Student: The binder, a nanobody, covers a patch of strands and loops on a peptidase inhibitor family I36 protein from Actinoplanes siamensis.

Target: MERQMRFIKKLAAGLAGTGIVAGAVVTSANPALASNETRAGCPSGYVCLYNTTSYDSGILAKWSSSGAHNLSNVYNDHVIYNNQTDNWIFKVCTGYNGAGCGAAYPQDTAWVLNFTPINSVYVGPS

Starting binder: QVQLVESGGGLVQVGGSLRLSCVVSGSIPSLYNIGWYRQAPGKRREMVADILILDLIFYAGSVKGRFTISRDNAKKTSYLQMNNVKPEDTGVYYCRLVSDNEYWGQGTQVTVSS

Predicted structure:
């Protein structure tokens, strides 16, 4: 996967990612007024992995607890949506148990990623 | 280098309308998330409206039915149409784009007067 995850160009700290998006994204925006809304079937506070590249395909997996979550037999492109709160991120990891993670994907974003090489998803604070 | 420039802010009367624009300059991937955030004095910045990849659109509950987000990919511009504005809509409005990086504009002030 070549997409860079969230990079915030901090004025004081230059952070540059290559290949897989790397770097902490620091925003002054907090989710303090985010509604507790389910969006595209994804409950508030969750990262949701959809069955295909369509939000209407239903949710294959969803996570709200901090840590790495192993995948089984997830191949090809899927849409993944970060509907978390408190500026939590997710990462996709080529190993199980959060080994070999790429860059952080920020809150309130969605992505089409190839999950064939991915064996776990990390969820948590940056 | 990517830059986001907001425009269209200003003074608007309660019940009135205002249209904000966010022009993206520079090279970005074809799939991106773009949205509008706002910050009132003494408050935290909050999401107003987002267009996620594959054109999924969300609004904050406080603006739903009154504001409309859109984008023109040919002009690399996002719009926030603000209708029936209220005093609580006063604040600095920021454009946010997330693709290979997270980018923010410098903001445009919206002031709602009675």
């Amino acid at each position: 996967m070549e997409r860079q995850m969230r990079f915030i160009k901090k004025l004081a700290a230059g952070l540059a990612g290559t290949g897989i998006v790397a770097g902490a994204v620091v925003t002054s925006a907090n989710p303090a007024l985010a509604s507790n809304e389910t969006r595209a079937g994804c409950p508030s506070g969750y990262v949701c992995l959809y069955n295909t590249t369509s939000y209407d395909s239903g949710i294959l997996a969803k996570w709200s607890s901090s840590g790495a979550h192993n995948l089984s037999n997830v191949y090809n492109d899927h849409v993944i949506y970060n509907n978390q709160t408190d500026n939590w991120i997710f990462k996709v990891c080529t190993g199980y148990n959060g080994a070999g993670c790429g860059a952080a994907y920020p809150q309130d974003t969605a992505w089409v990623l190839n999950f064939t090489p991915i064996n776990s998803v990390y969820v948590g604070p940056s | 280098q990517v830059q986001l420039v907001e425009s269209g802010g200003g003074l608007v009367q309660v019940g009135g309308s205002l249209r904000l624009s966010c022009v993206v300059s520079g090279s970005i991937p074809s799939l991106y998330n773009i949205g509008w955030y706002r910050q009132a004095p003494g408050k935290r910045r909050e999401m107003v409206a987002d267009i996620l990849i594959l054109d999924l659109i969300f609004y904050a509950g406080s603006v739903k039915g009154r504001f409309t987000i859109s984008r023109d990919n040919a002009k690399k511009t996002s719009y926030l149409q603000m209708n029936n504005v209220k005093p609580e809509d006063t604040g600095v409005y920021y454009c946010r784009l997330v693709s290979d990086n997270e980018y923010w504009g410098q903001g445009t002030q919206v002031t709602v007067s009675s």

What is that surface like?

Tutor: The target's Tyr55, Tyr81, Ala110, Trp111 and Val112 offer hydrophobic surface, with charged Arg39 and Asp108 alongside. Numbering runs sequentially along each chain, without an antibody scheme. All structures and binding effects here are computed, not measured.

Student: The first trial changes binder Arg96 to Phe in CDR3. Arg96 hydrogen-bonds to the backbone of target Gln107. What happens?

Tutor: This is predicted to weaken binding greatly. Phe96 finds no steady contact, probably because its ring cannot supply that hydrogen bond.

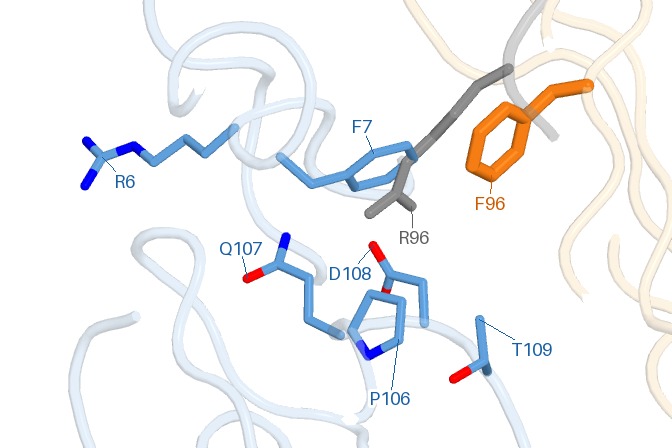
Arg96 to Phe near target Gln107 and Asp108, with the old side chain gray, the new one orange and target residues blue. Each close-up shows one of several predicted models, with close polar atoms joined by dashes; a bond that most other predictions lack is treated as absent in the text.

Student: What about Tyr59 to Lys in CDR2? The tyrosine only grazes target Glu37.

Tutor: Predicted binding weakens. Lysine also just grazes Glu37, while the binder shifts, its Leu54 leaving target Val112 and its Tyr37 meeting target Ala32. The local contacts do not explain the loss.

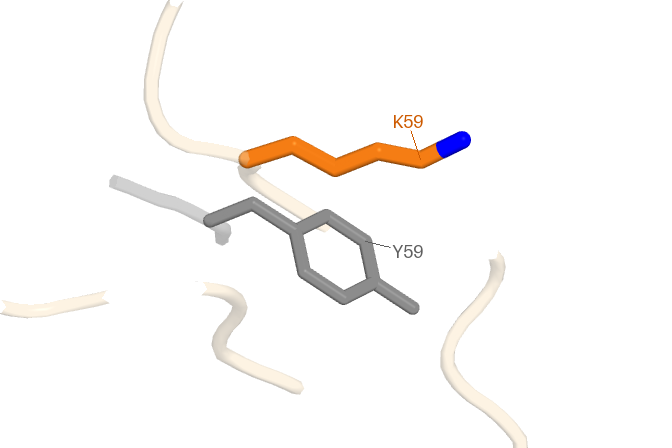
Tyr59 to Lys, with no target residue close enough to draw.

Student: Suppose Leu52 to Glu comes with Arg96 to Ile. Leu52, in CDR2, rests against target Tyr81 and Ala110, and Arg96 has its backbone partner.

Tutor: The pair is predicted to weaken binding severely, and no reliable pose emerges. Burying a charge and removing a hydrogen bond could each hurt, but their effects cannot be separated.

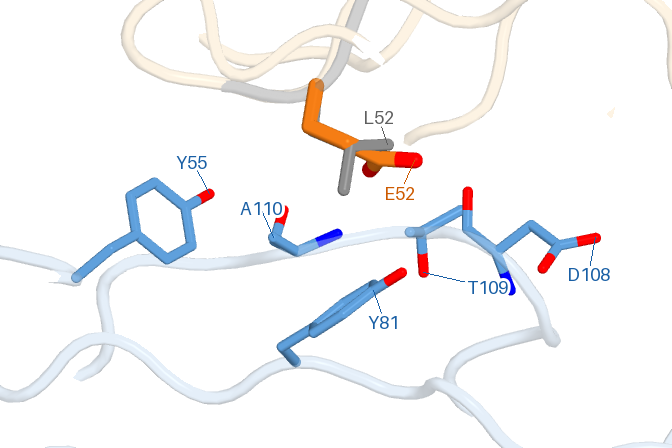
Leu52 to Glu, laid onto the earlier pose near target Tyr81 and Ala110.

Student: And Pro29 to Gly with Ile53 to Val? Pro29 in CDR1 has no steady contact. Ile53 in CDR2 touches target Ala110, Trp111 and Val112, and makes a backbone hydrogen bond to target Tyr55.

Tutor: Together they are predicted to strengthen binding, and both carry forward. Gly29 has no steady contact either. Val53 keeps everything except Val112, and binder Leu54 gains target Val79. The smaller side chain may seat the loop better, though this trial cannot assign the credit.

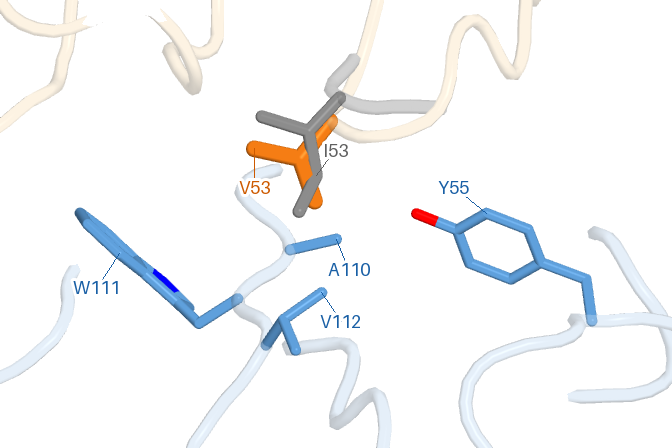
Ile53 to Val beside target Tyr55, Ala110, Trp111 and Val112.

Student: How does Asn101 to Gly fare? That CDR3 asparagine has no lasting target contact.

Tutor: Predicted binding is essentially unchanged, so Asn101 stays. Glycine has no lasting contact either, suggesting the position contributes little.

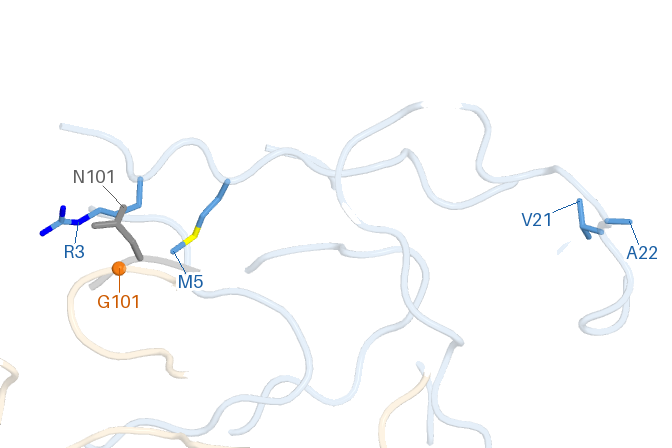
Asn101 to Gly, with target Arg3, Met5, Val21 and Ala22.

Student: Take Asn33 to Trp with Leu52 to Trp. Asn33 in CDR1 lies against target Thr109 and hydrogen-bonds to the target Ala110 backbone. Leu52 touches target Tyr81 and Ala110.

Tutor: The prediction is far weaker binding, with no dependable pose. Two bulky rings may crowd the same stretch of target, though neither can be blamed individually.

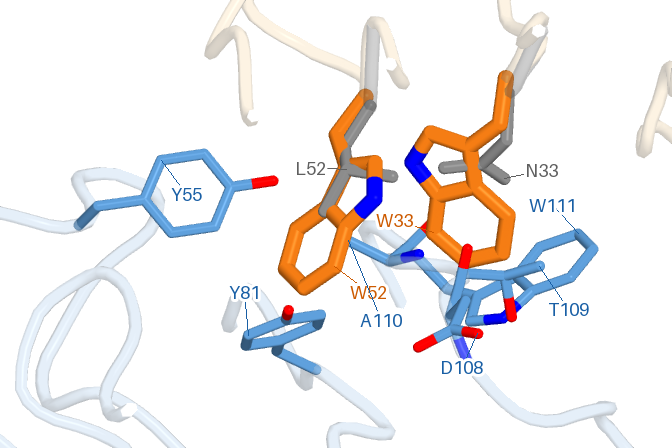
Leu52 to Trp and Asn33 to Trp, laid onto the earlier pose near target Tyr81, Thr109 and Ala110.

Student: What of Ser99 to Thr in CDR3, where serine brushes target Trp111?

Tutor: It makes no clear difference to predicted binding and is not kept. Threonine also only brushes Trp111, so its extra methyl apparently adds little.

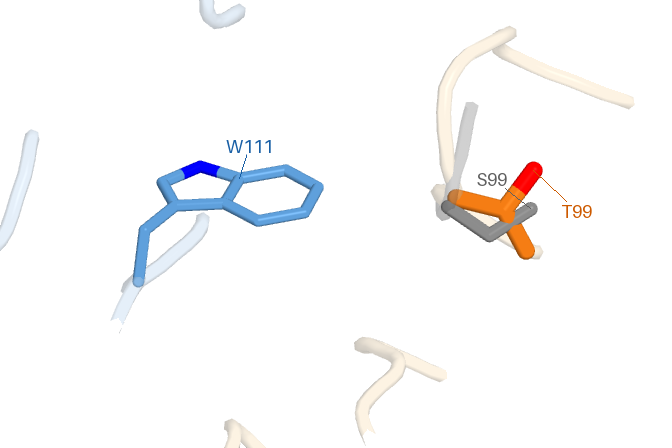
Ser99 to Thr near target Trp111, with the old binder laid onto the new pose.

Student: And Asn33 to Ile alone, at the contact with target Thr109 and Ala110?

Tutor: That is predicted to weaken binding sharply, leaving no trustworthy pose. Isoleucine is fairly similar in size but has no amide, which suggests that the hydrogen bond to the target backbone matters.

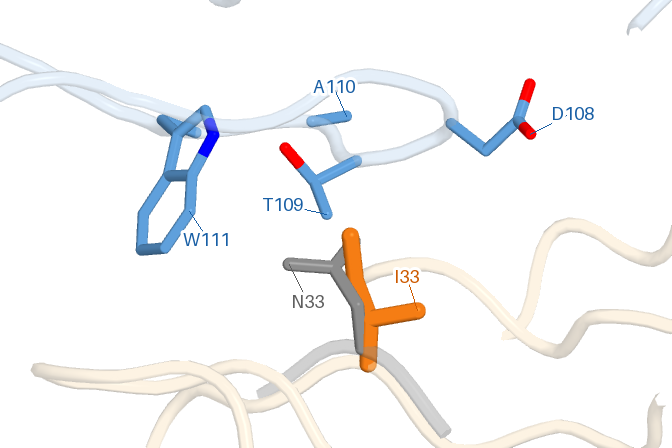
Asn33 to Ile, laid onto the earlier pose near target Thr109 and Ala110.

Student: What if Val53 goes back to Ile? Valine touches target Ala110 and Trp111 and has the backbone bond to target Tyr55.

Tutor: Reverting is predicted to weaken binding. Isoleucine keeps these and regains target Val112, but the binder shifts and its Lys64 loses a salt bridge with target Glu37. Since Gly29 is still present, this supports valine as a contributor to the earlier gain.

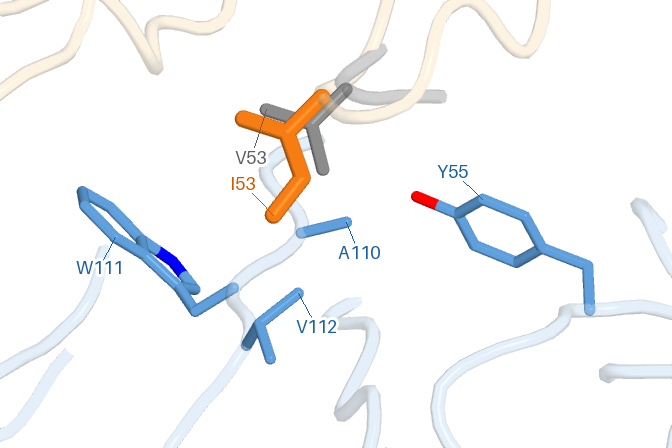
Val53 to Ile beside target Tyr55, Ala110, Trp111 and Val112.

Student: And Val53 to Trp, from those same valine contacts?

Tutor: Binding is predicted to weaken greatly. Tryptophan keeps the backbone bond and target Trp111, trades target Ala110 for Val112, and the same salt bridge disappears. Valine, isoleucine and tryptophan fare worse in order of size, suggesting limited room.

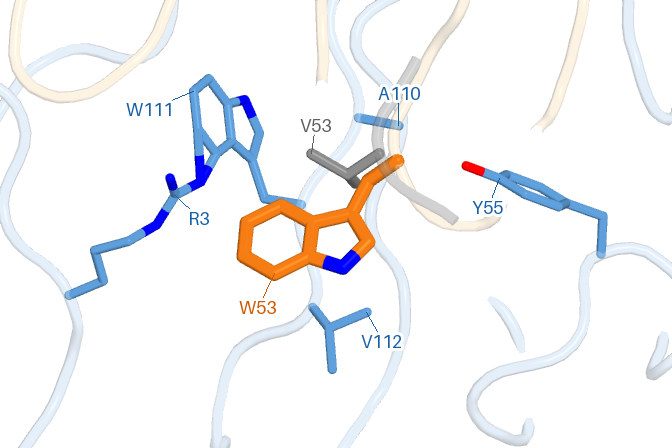
Val53 to Trp near target Tyr55, Trp111 and Val112, with the old binder laid onto the new pose.

Student: In CDR2, Phe58 leans on target Arg39 and Tyr81. What does Phe58 to Ile do?

Tutor: It is predicted to strengthen binding and joins the best design so far. Ile58 keeps only Arg39, but binder Met47, Leu52 and Leu54 gain target Asp108, Thr109 and Thr53, respectively. Removing the ring may let its neighbors settle closer.

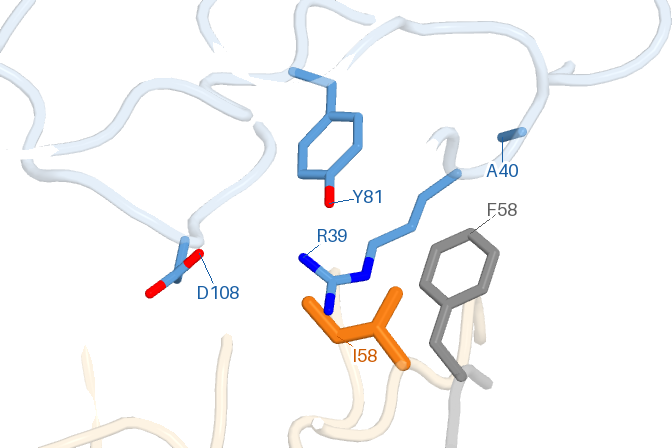
Phe58 to Ile near target Arg39, Ala40, Tyr81 and Asp108.

Student: How about Leu52 to Phe? Leucine now touches target Tyr81, Thr109 and Ala110.

Tutor: Weaker binding is predicted. Phe52 adds target Asp108, whose backbone gains a hydrogen bond from binder Arg96. However, binder Met47 and Asp50 move off Asp108, and binder Tyr59 loses a backbone hydrogen bond to target Arg39. The ring probably displaces its neighbors, at a cost that outweighs separating the two aspartates.

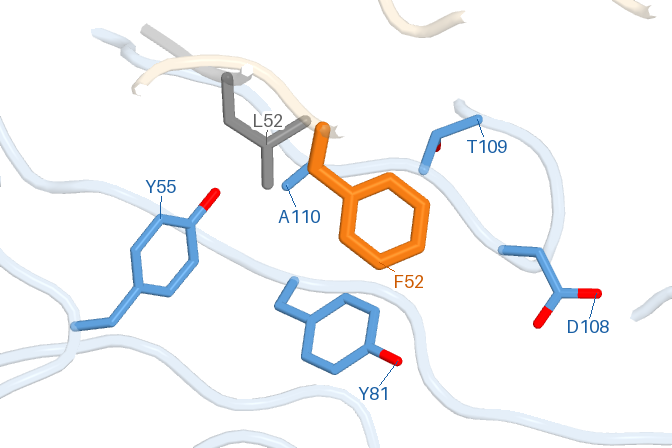
Leu52 to Phe among target Tyr81, Asp108, Thr109 and Ala110.

Student: What happens with Leu31 to Gln in CDR1, where leucine sits against target Val112?

Tutor: This substitution is predicted to strengthen binding and is kept. Gln31 retains Val112, hydrogen-bonds to its backbone and reaches target Trp111. Binder Tyr37, in the framework, also gains a hydrogen bond to target Asp108. Glutamine likely suits the strand because it can both pack and satisfy a polar backbone group.

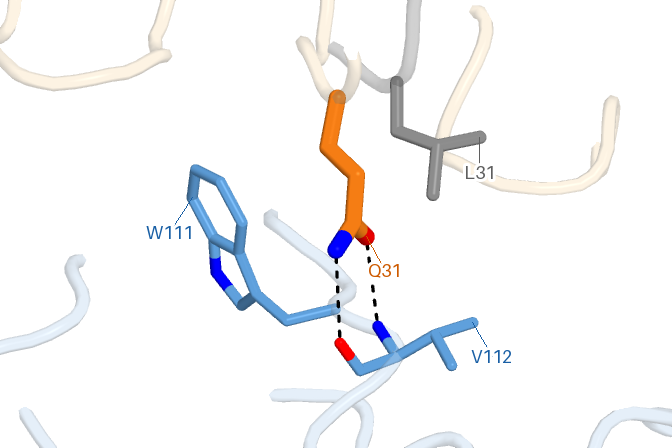
Leu31 to Gln beside target Trp111 and Val112.

Student: And Leu54 to Val? This CDR2 leucine spans target Tyr55, Val79 and Val112.

Tutor: Predicted binding holds about level, and leucine stays. Valine touches only Tyr55, so the other two contacts appear dispensable.

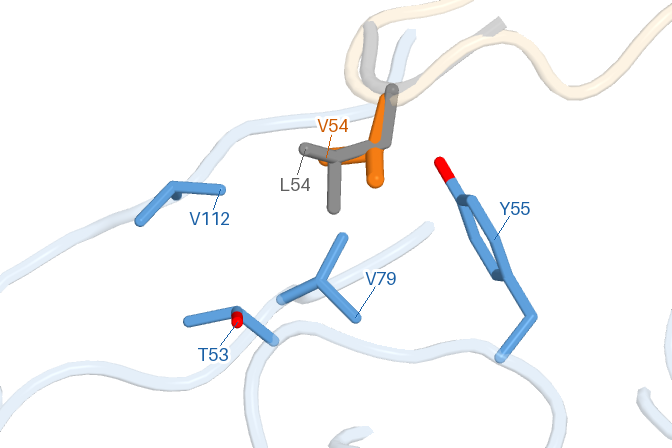
Leu54 to Val near target Tyr55, Val79 and Val112.

Student: Consider Asn33 to Asp with Tyr59 to Lys. Asn33 holds target Thr109 and Ala110, and Tyr59 has its backbone bond to target Arg39.

Tutor: They are predicted to weaken binding greatly. The binder docks differently: Asp33 forms a salt bridge with target Arg6, while Lys59 touches target Trp111 and pairs backbones with target Ala110 and Val112. Aspartate lacks asparagine's side-chain hydrogen-bond donor, a plausible cause, but Lys59 was also unfavorable alone.

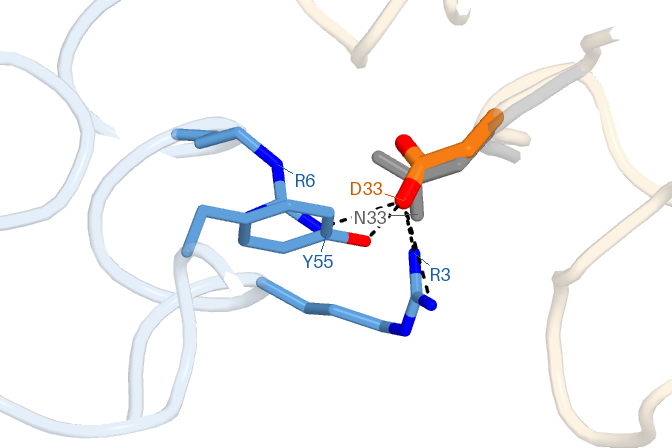
Asn33 to Asp with target Arg3, Arg6 and Tyr55, the old binder laid onto the new pose.

Student: What about Tyr59 to Trp, at that backbone bond to target Arg39?

Tutor: Little changes in predicted binding, so tyrosine remains. Trp59 preserves the bond, and binder Ile58 gains target Asp108. Another aromatic ring seems acceptable here.

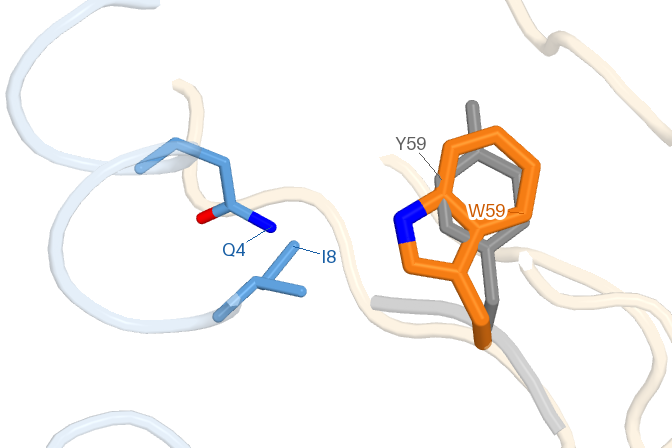
Tyr59 to Trp with target Gln4 and Ile8, the old binder laid onto the new pose.

Student: And Asn33 to Asp with Tyr59 to His, starting from the same bonds to target Ala110 and Arg39?

Tutor: Binding is predicted to weaken drastically, with no convincing pose. Histidine is not tested alone, but every variant lacking Asn33 fares badly, making its loss the likelier cause.

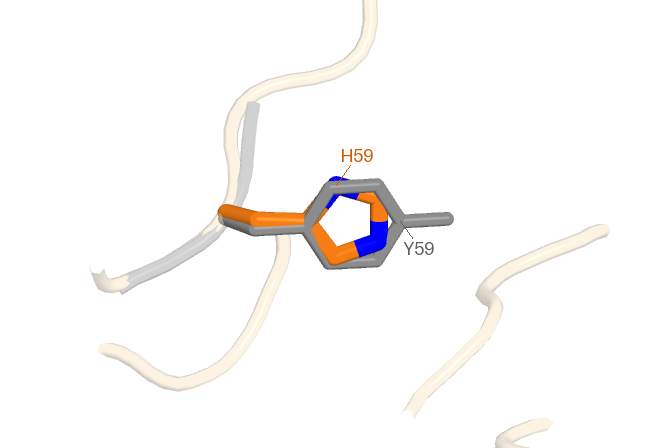
Tyr59 to His, laid onto the earlier pose, with no target residue close enough to draw.

Student: Which design is best overall?

Tutor: The one combining Pro29 to Gly, Leu31 to Gln, Ile53 to Val and Phe58 to Ile. It is predicted to bind far more strongly than the starting design, with a confidently modelled interface.

Final binder: QVQLVESGGGLVQVGGSLRLSCVVSGSIGSQYNIGWYRQAPGKRREMVADILVLDLIIYAGSVKGRFTISRDNAKKTSYLQMNNVKPEDTGVYYCRLVSDNEYWGQGTQVTVSS

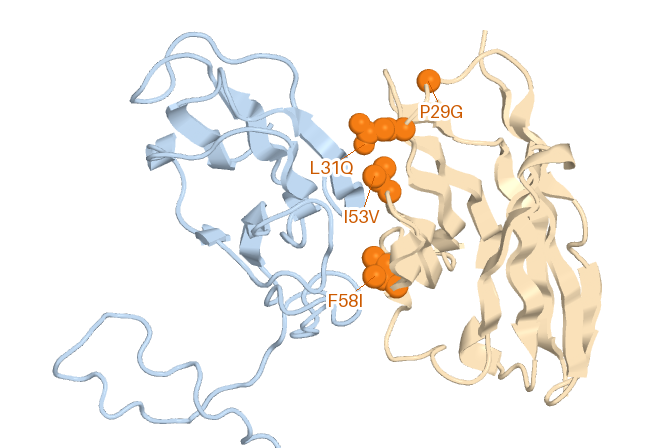
The final complex, with the target pale blue, the binder pale orange and side chains that differ from the start as orange spheres.

Student: So what does this target want from a binder?

Tutor: The predictions favor polar side chains that hydrogen-bond to its backbone: binder Gln31 to target Val112, Asn33 to Ala110, and Arg96 to Gln107. Around them, they favor modest aliphatic side chains: binder Leu52 against target Tyr81, Thr109 and Ala110, Val53 against Ala110 and Trp111, and Ile58 against Arg39.

Binder position 54 accepts leucine or valine, and 59 accepts tyrosine or tryptophan. Binder Leu56 and Val98 add packing and Tyr37 a hydrogen bond, but none is varied. Nor is binder Asp50, which remains near the like charge of target Asp108.

The predictions argue against replacing binder Asn33 or Arg96, putting lysine at 59, or using aromatic rings at 52, 53 and 58. On this surface, a larger side chain can add a contact yet weaken predicted binding, apparently by disturbing the fit around it.